Designing a minibinder against a DUF5655 domain protein

A tryptophan on one of the target's strands is the landmark of this site, with a tyrosine on a nearby helix and charged residues around the edges. The target is a DUF5655 domain-containing protein from Chloroflexota, and the binder is an 86-residue helical design that meets it mainly through a long loop and its fourth helix.

Target sequence: MADDLNRAIERFFDDRPEARAIFDLVRKEIATLGAADLQVTKSQIAFRHGRGFAWAWTPDRYLHGETPPLVLSISLNRADTSPRWKEVVEVPGNHWMHHLELWNASEVDDDVLRWLREAWDRAG

Starting binder: MKERLKKLIEKTKNPKKKEFYEKAYYVFEKLGNAPPDNPELRKFLLELYELVLEIAEELKDDSAFGPVSLKDMNLPMLVDIVEDIQ

However believable they look, the structures and binding effects here are all computed, not measured. Every mutation is in the binder, and each mutant is compared with the parent sequence, meaning the best design up to that point.

Mutant 1. L70P/M77F changes loop residue Leu70, which touches target Val89 and hydrogen-bonds through its backbone to Glu87, and Met77 in helix 4, which rests against target Trp57 and Tyr62. When these are applied, predicted binding should stay about the same, so the parent stands. Phe77 meets the same aromatic pair. Pro70 keeps Val89 but, having no backbone NH, loses the hydrogen bond. Both may be neutral, or their effects may cancel.

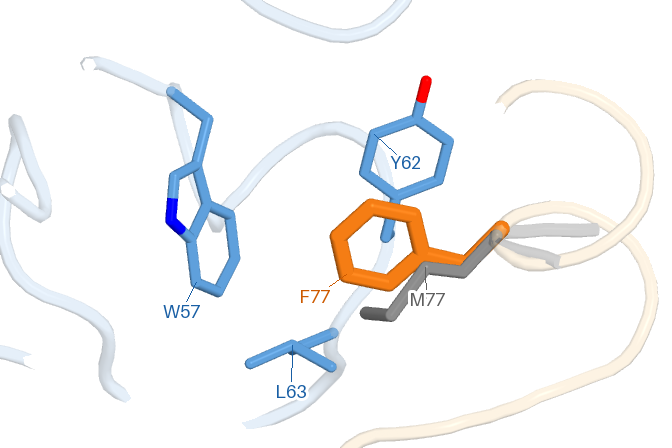
M77F beside target Trp57, Tyr62 and Leu63, with the old side chain gray, the new one orange and target residues blue. Throughout, dashed lines are the polar contacts of just the one model drawn; the description keeps to bonds found in a majority of the models.

Mutant 2. L53E/M77R replaces Leu53 in helix 3, which touches target Pro92, and Met77 at the aromatic pair. This variant is predicted to bind less strongly and is dropped. Both new side chains reach the same partners as before. The likely cost is putting charges, which prefer water, against largely nonpolar surfaces.

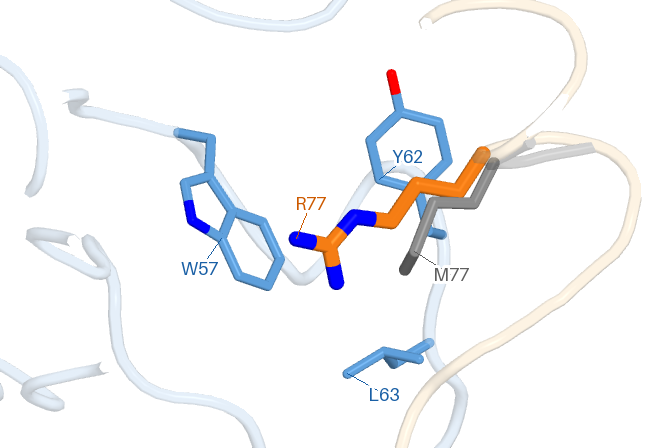
M77R with target Trp57, Tyr62 and Leu63.

Mutant 3. A64R/K71I alters two loop residues: Ala64 grazes target Gln44, while Lys71 lies against target Glu87 and makes a backbone hydrogen bond to it. On evaluation, the pair is predicted to hurt binding. Arg64 only brushes target Pro92, and Ile71 stays beside Glu87 without the hydrogen bond. Removing a positive charge next to that glutamate may contribute.

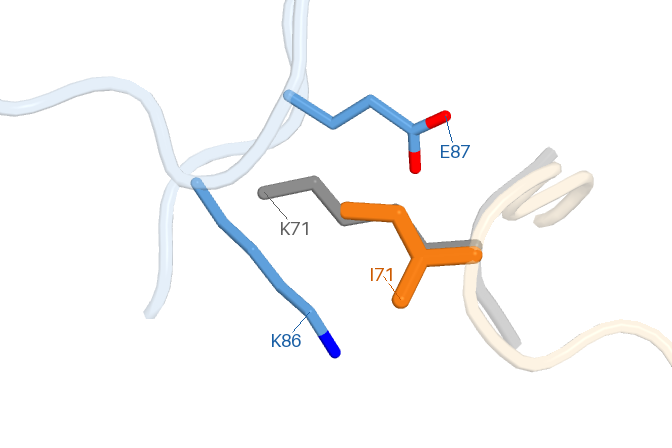
K71I with target Lys86 and Glu87.

Mutant 4. P76D/D80F/D84Y is all in helix 4. Pro76 lightly touches target Tyr62, Asp80 forms a salt bridge with target Lys42 and a hydrogen bond with Tyr62, and Asp84 hydrogen-bonds to the target's Thr41–Ser43 loop. With these applied, predicted binding should weaken sharply. The model cannot place the binder reliably, so there are no new contacts to read. Large rings are probably poor substitutes for small carboxylates against this polar loop.

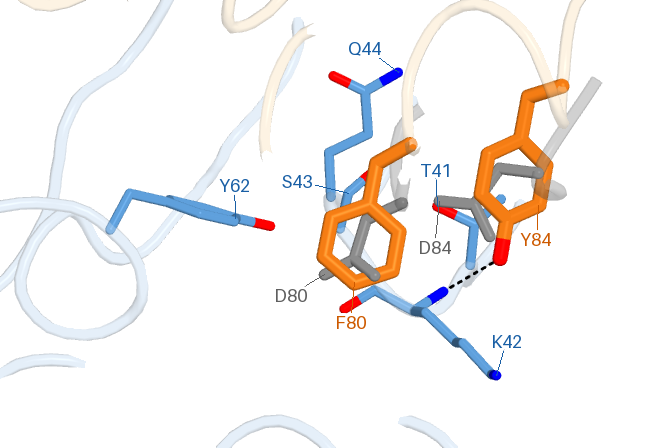
D84Y and D80F with target Thr41, Lys42, Ser43, Gln44 and Tyr62.

Mutant 5. D62Y/D80Q changes Asp80 together with loop residue Asp62, which forms a salt bridge with target Arg48 and hydrogen bonds involving target Gly52 and Trp55. The variant is expected to bind much less strongly. The binder's new tyrosine merely skims Trp55 and Pro92, and Gln80 touches Lys42 and Ser43 without the old polar bonds. Losing charge pairing at two separate patches is a likely cause.

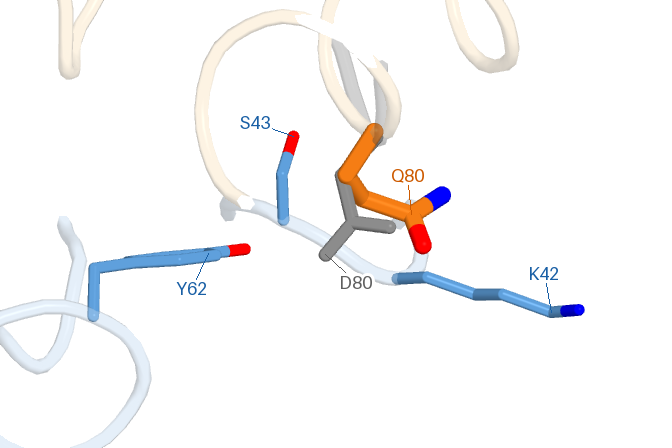
D80Q with target Lys42, Ser43 and Tyr62.

Mutant 6. D62N/K71L changes the aspartate paired with target Arg48 and the lysine beside target Glu87. The computed verdict is that this hurts binding badly. Leu71 keeps the lysine's contacts, but Asn62 only grazes target Arg51, Gly52 and Trp55. Asparagine is nearly the shape of aspartate, which hints that the charge matters, although the second mutation prevents a clean test.

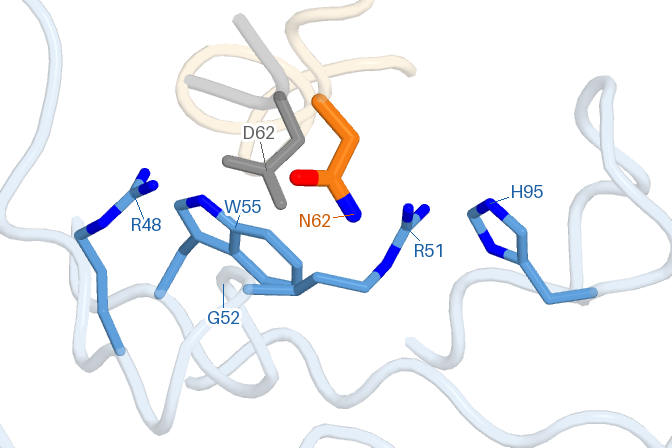
D62N with target Arg48, Arg51, Gly52, Trp55 and His95.

Mutant 7. D62E/E83L lengthens the acid facing target Arg48 and replaces Glu83 in helix 4, a salt-bridge partner of target Lys42. When these are applied, the modelled interaction should weaken. Glu62 leans on target Arg51 and Trp55 without the aspartate's bonds, and Leu83 hardly reaches Lys42. Charge alone seems insufficient at position 62, since one extra methylene moves the carboxylate.

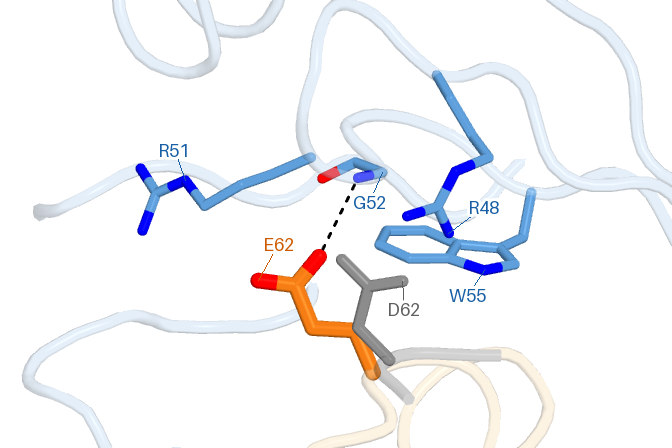
D62E with target Arg48, Arg51, Gly52 and Trp55.

Mutant 8. R4Y/D62E/N74D changes Arg4 in helix 1, which sits near the similarly charged target Lys42, along with Asp62 at target Arg48 and loop residue Asn74, which hydrogen-bonds to the backbone of target Tyr62. This variant is predicted to bind less strongly. Tyr4 gains a hydrogen bond to Lys42, Glu62 pairs with target Arg51 instead of Arg48, and Asp74 touches Tyr62 without bonding. The new interactions apparently do not repay the lost ones.

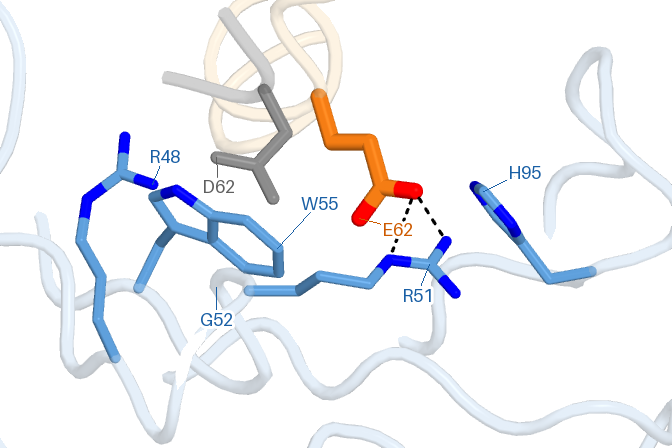
D62E with target Arg48, Arg51, Gly52, Trp55 and His95.

Mutant 9. L53K/D80N replaces the leucine against target Pro92 and the aspartate linking target Lys42 and Tyr62. On evaluation, the pair is predicted to hurt binding greatly. Lys53 still touches Pro92, and Asn80 keeps the Tyr62 hydrogen bond but cannot form a salt bridge. The binder's Asp62 also loses its bonds to Arg48 and Gly52, so the damage may extend well beyond the mutated positions.

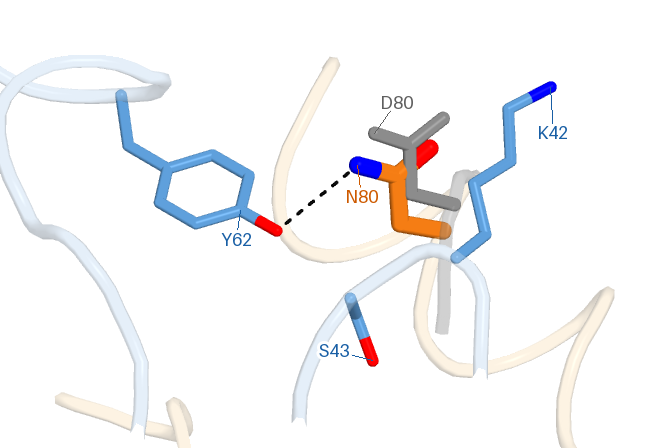
D80N with target Lys42, Ser43 and Tyr62.

Mutant 10. P67I/E83D changes loop residue Pro67, which rests on target Gln44 and Trp57, and shortens the acid paired with target Lys42. When these are applied, predicted binding should strengthen, and this becomes the parent sequence. Ile67 keeps both contacts, reaches target Tyr62 and adds a backbone hydrogen bond to Gln44, plausibly through the NH that proline lacks. Asp83 retains its salt bridge, while Asp80 loses its own, so that bridge alone is unlikely to explain the earlier results at position 80.

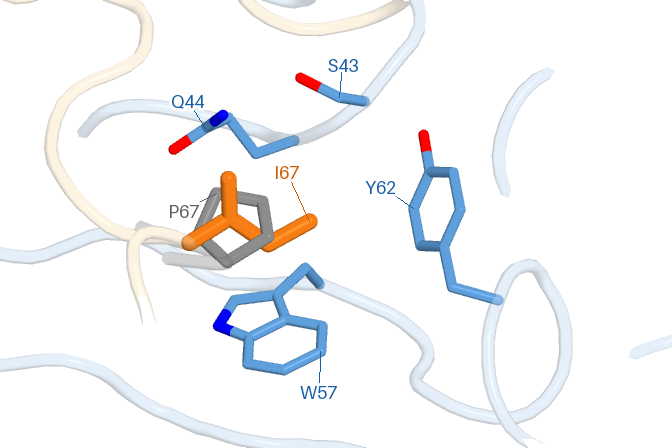
P67I with target Ser43, Gln44, Trp57 and Tyr62.

Mutant 11. I67G/L70P/M77F changes Ile67, which contacts target Gln44, Trp57 and Tyr62; Leu70, at target Glu87 and Val89; and Met77, which now touches only Tyr62. The variant is expected to bind more strongly, and all three mutations are carried forward. Gly67 keeps the backbone bond to Gln44, Pro70 keeps only Val89, and Phe77 spans target Ser43, Trp57 and Tyr62. L70P/M77F makes little difference in mutant 1, so perhaps glycine frees room for the ring or lets the loop settle differently.

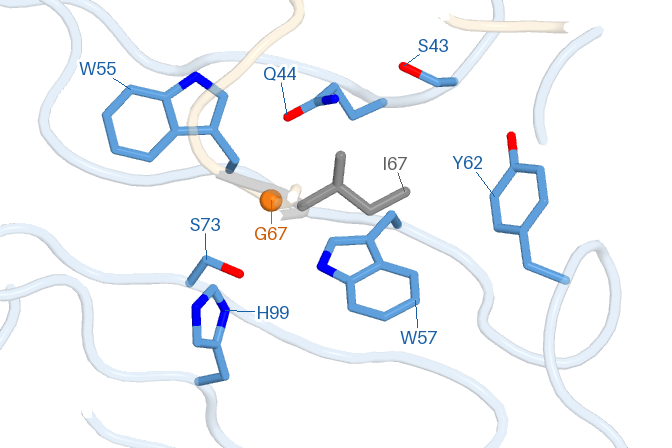
I67G with target Ser43, Gln44, Trp55, Trp57, Tyr62, Ser73 and His99.

Mutant 12. D62L/F65Y replaces Asp62, still bonded to target Arg48, Gly52 and Trp55, and loop residue Phe65, which now only brushes target Gln44 and Trp55. In the computed evaluation, this hurts binding severely. Neither new residue keeps a consistent contact, and the binder's Asp61 loses a salt bridge to Arg48 that it makes in the parent. Leucine offers the arginine no polar partner, which may unseat this part of the loop.

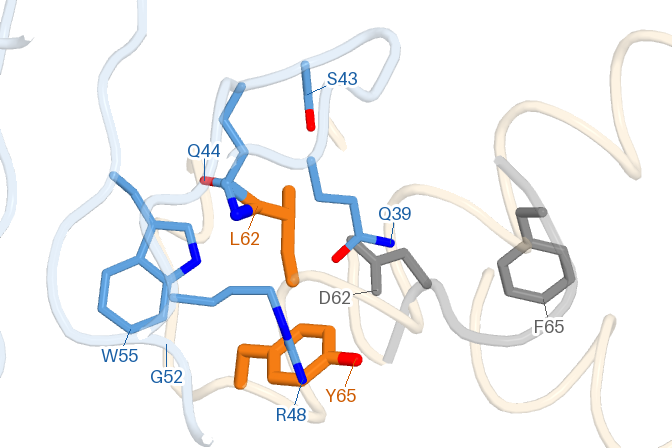
D62L and F65Y with target Gln39, Ser43, Gln44, Arg48, Gly52 and Trp55, the old binder overlaid on the new pose.

Mutant 13. D62E/K71Y/I81H changes Asp62 at target Arg48, Lys71 against target Glu87, and Ile81 in helix 4, which grazes target Ser43 and Gln44. With these applied, the predicted interaction should weaken considerably. Tyr71 and His81 keep much the same contacts, while Glu62 again pairs with target Arg51. That switch is the most visible suspect, though the other mutations may add to the loss.

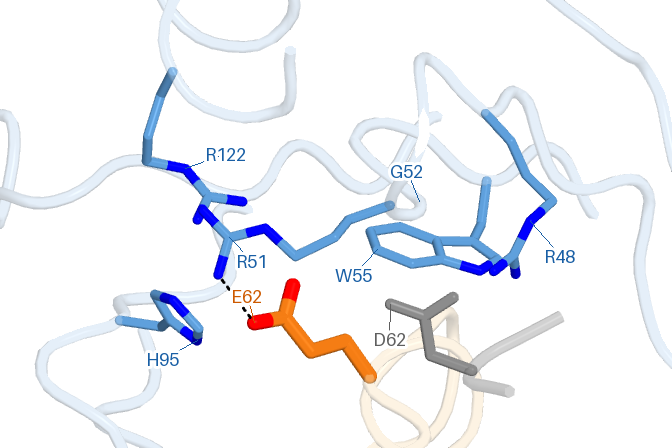
D62E with target Arg48, Arg51, Gly52, Trp55, His95 and Arg122.

Mutant 14. A64L/D80V changes Ala64, which now touches target Thr41 and bonds through its backbone to Gln44, and Asp80, which in this parent bonds to both target Lys42 and Tyr62. The variant is predicted to bind far less strongly. Leu64 only skims Gln44 and Trp55, and Val80 touches Lys42 and Ser43 with no polar bonds. Nonpolar bulk seems a poor exchange for those interactions.

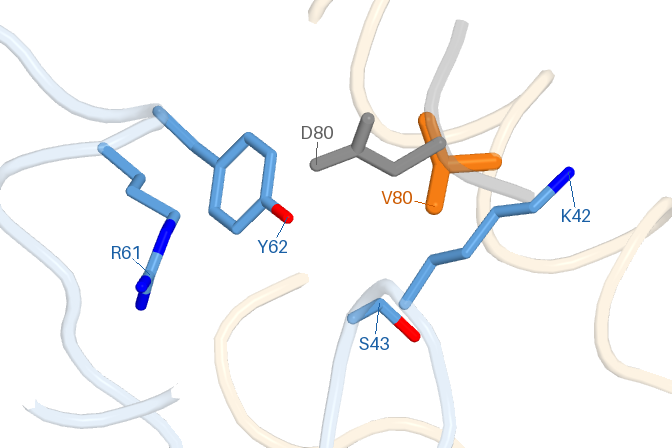
D80V with target Lys42, Ser43, Arg61 and Tyr62.

Mutant 15. L31Y/N74T replaces Leu31 in helix 2, which has no regular contact with the target, and Asn74, hydrogen-bonded to the backbone of target Tyr62. On evaluation, the pair is predicted to help binding, making this the new parent sequence. Tyr31 also stays off the target, Thr74 keeps the hydrogen bond, and the binder's Pro36 now meets target His64. A small shift in the binder is possible, but these contacts do not really explain the gain.

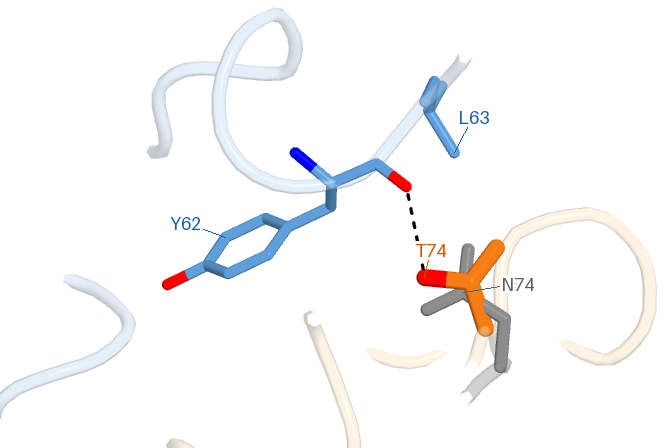
N74T with target Tyr62 and Leu63.

Mutant 16. E57R/D62F changes Glu57 in helix 3, which makes no lasting target contact, and Asp62 at target Arg48, Gly52 and Trp55. When these are applied, modelled binding should weaken greatly. Arg57 stays clear of the target, and Phe62 only brushes Trp55. As with tyrosine, a ring seems unable to replace the carboxylate's bonds, even with a tryptophan nearby.

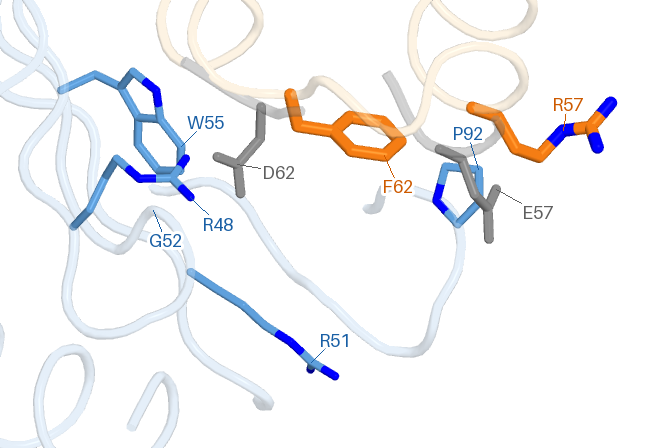
D62F and E57R with target Arg48, Arg51, Gly52, Trp55 and Pro92.

Mutant 17. A64L/G66F enlarges two loop residues whose backbones bond to target Gln44, with Ala64 also touching target Thr41. This variant is expected to bind much less strongly. Leu64 keeps the alanine's contacts, while Phe66 gives up Gln44 to lie against target Trp55, Val91 and Met97. The binder's Asp62 loses its bonds to Gly52 and Trp55, suggesting that the extra hydrophobic contact comes with a distorted loop.

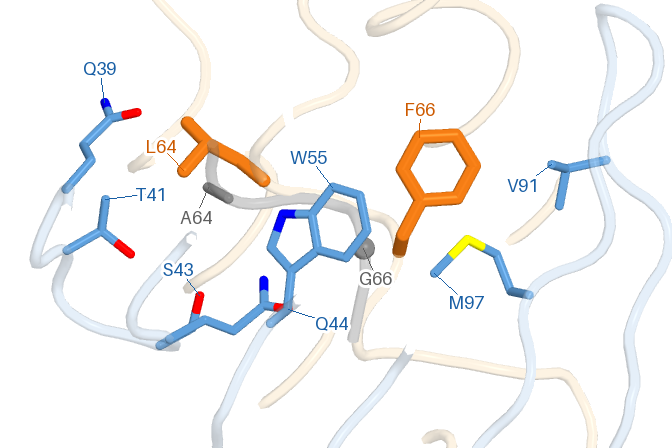
G66F and A64L with target Gln39, Thr41, Ser43, Gln44, Trp55, Val91 and Met97.

Mutant 18. D62A/S63P trims the aspartate paired with target Arg48 and replaces its neighbor Ser63, which touches target Gln39. By the computed evaluation, this hurts binding. Ala62 has no reliable contact, and Pro63 turns toward target Trp55, His95 and Met97. That packing may soften the loss of the aspartate, but it does not appear to make up for it.

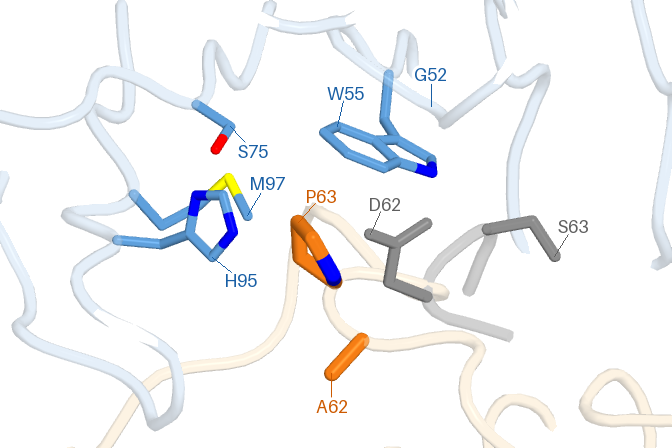
S63P and D62A with target Gly52, Trp55, Ser75, His95 and Met97, the old binder overlaid on the new pose.

Mutant 19. G67V/P76A/I81M changes Gly67, backbone-bonded to target Gln44; Pro76, now resting on target Tyr62; and Ile81, at the fringe of target Ser43 and Gln44. When these are applied, predicted binding should weaken sharply. Val67 touches Gln44 and Trp57 but loses the hydrogen bond, Ala76 hardly reaches Tyr62, and Met81 remains peripheral. Mutant 10 fares well with isoleucine at 67 alongside Met77, so a branched side chain may be troublesome only with Phe77 present, or the loss of Pro76 may matter more.

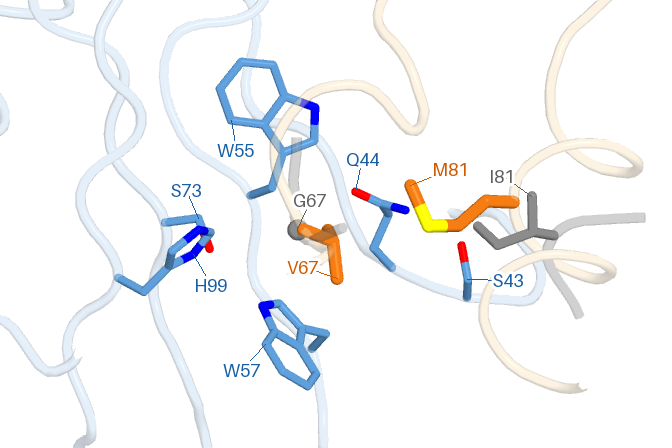
G67V and I81M with target Ser43, Gln44, Trp55, Trp57, Ser73 and His99.

The best design overall is mutant 15, which carries L31Y/P67G/L70P/N74T/M77F/E83D relative to the start. It is predicted to bind far better than the starting design, and its interface is modelled with confidence.

Final binder: MKERLKKLIEKTKNPKKKEFYEKAYYVFEKYGNAPPDNPELRKFLLELYELVLEIAEELKDDSAFGGVSPKDMTLPFLVDIVDDIQ

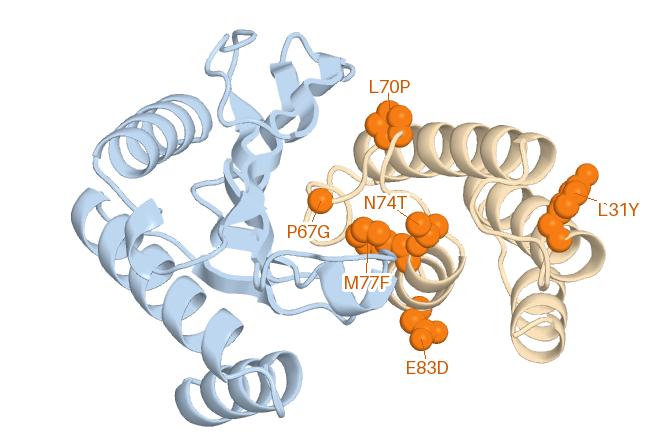
The whole final complex, with the target pale blue, the binder pale orange and the side chains that differ from the start as orange spheres.

So what does this target want? No mutation is tested alone, but the predictions favor short acidic side chains at two patches. Binder Asp62 pairs with target Arg48 and bonds to Gly52 and Trp55, and every mutant replacing it fares worse, even with glutamate or asparagine. Binder Asp80, Asp83 and Asp84 gather around target Lys42 and its loop, where Asp80 has the strongest support and the other two rest on fewer tests.

Between those patches, the predictions favor small residues at binder positions 64, 66 and 67, whose backbones bond to target Gln44. With glycine at 67, they favor phenylalanine at 77 against target Trp57 and Tyr62. The best design also has Pro76 and Thr74 at that tyrosine, Pro70 at target Val89, Lys71 beside target Glu87 and Leu53 against target Val91. The changes to avoid, as modelled, are neutralizing the aspartates at 62 and 80, lengthening Asp62, putting charges at 53 or 77, and adding bulk to the loop at the expense of its backbone hydrogen bonds.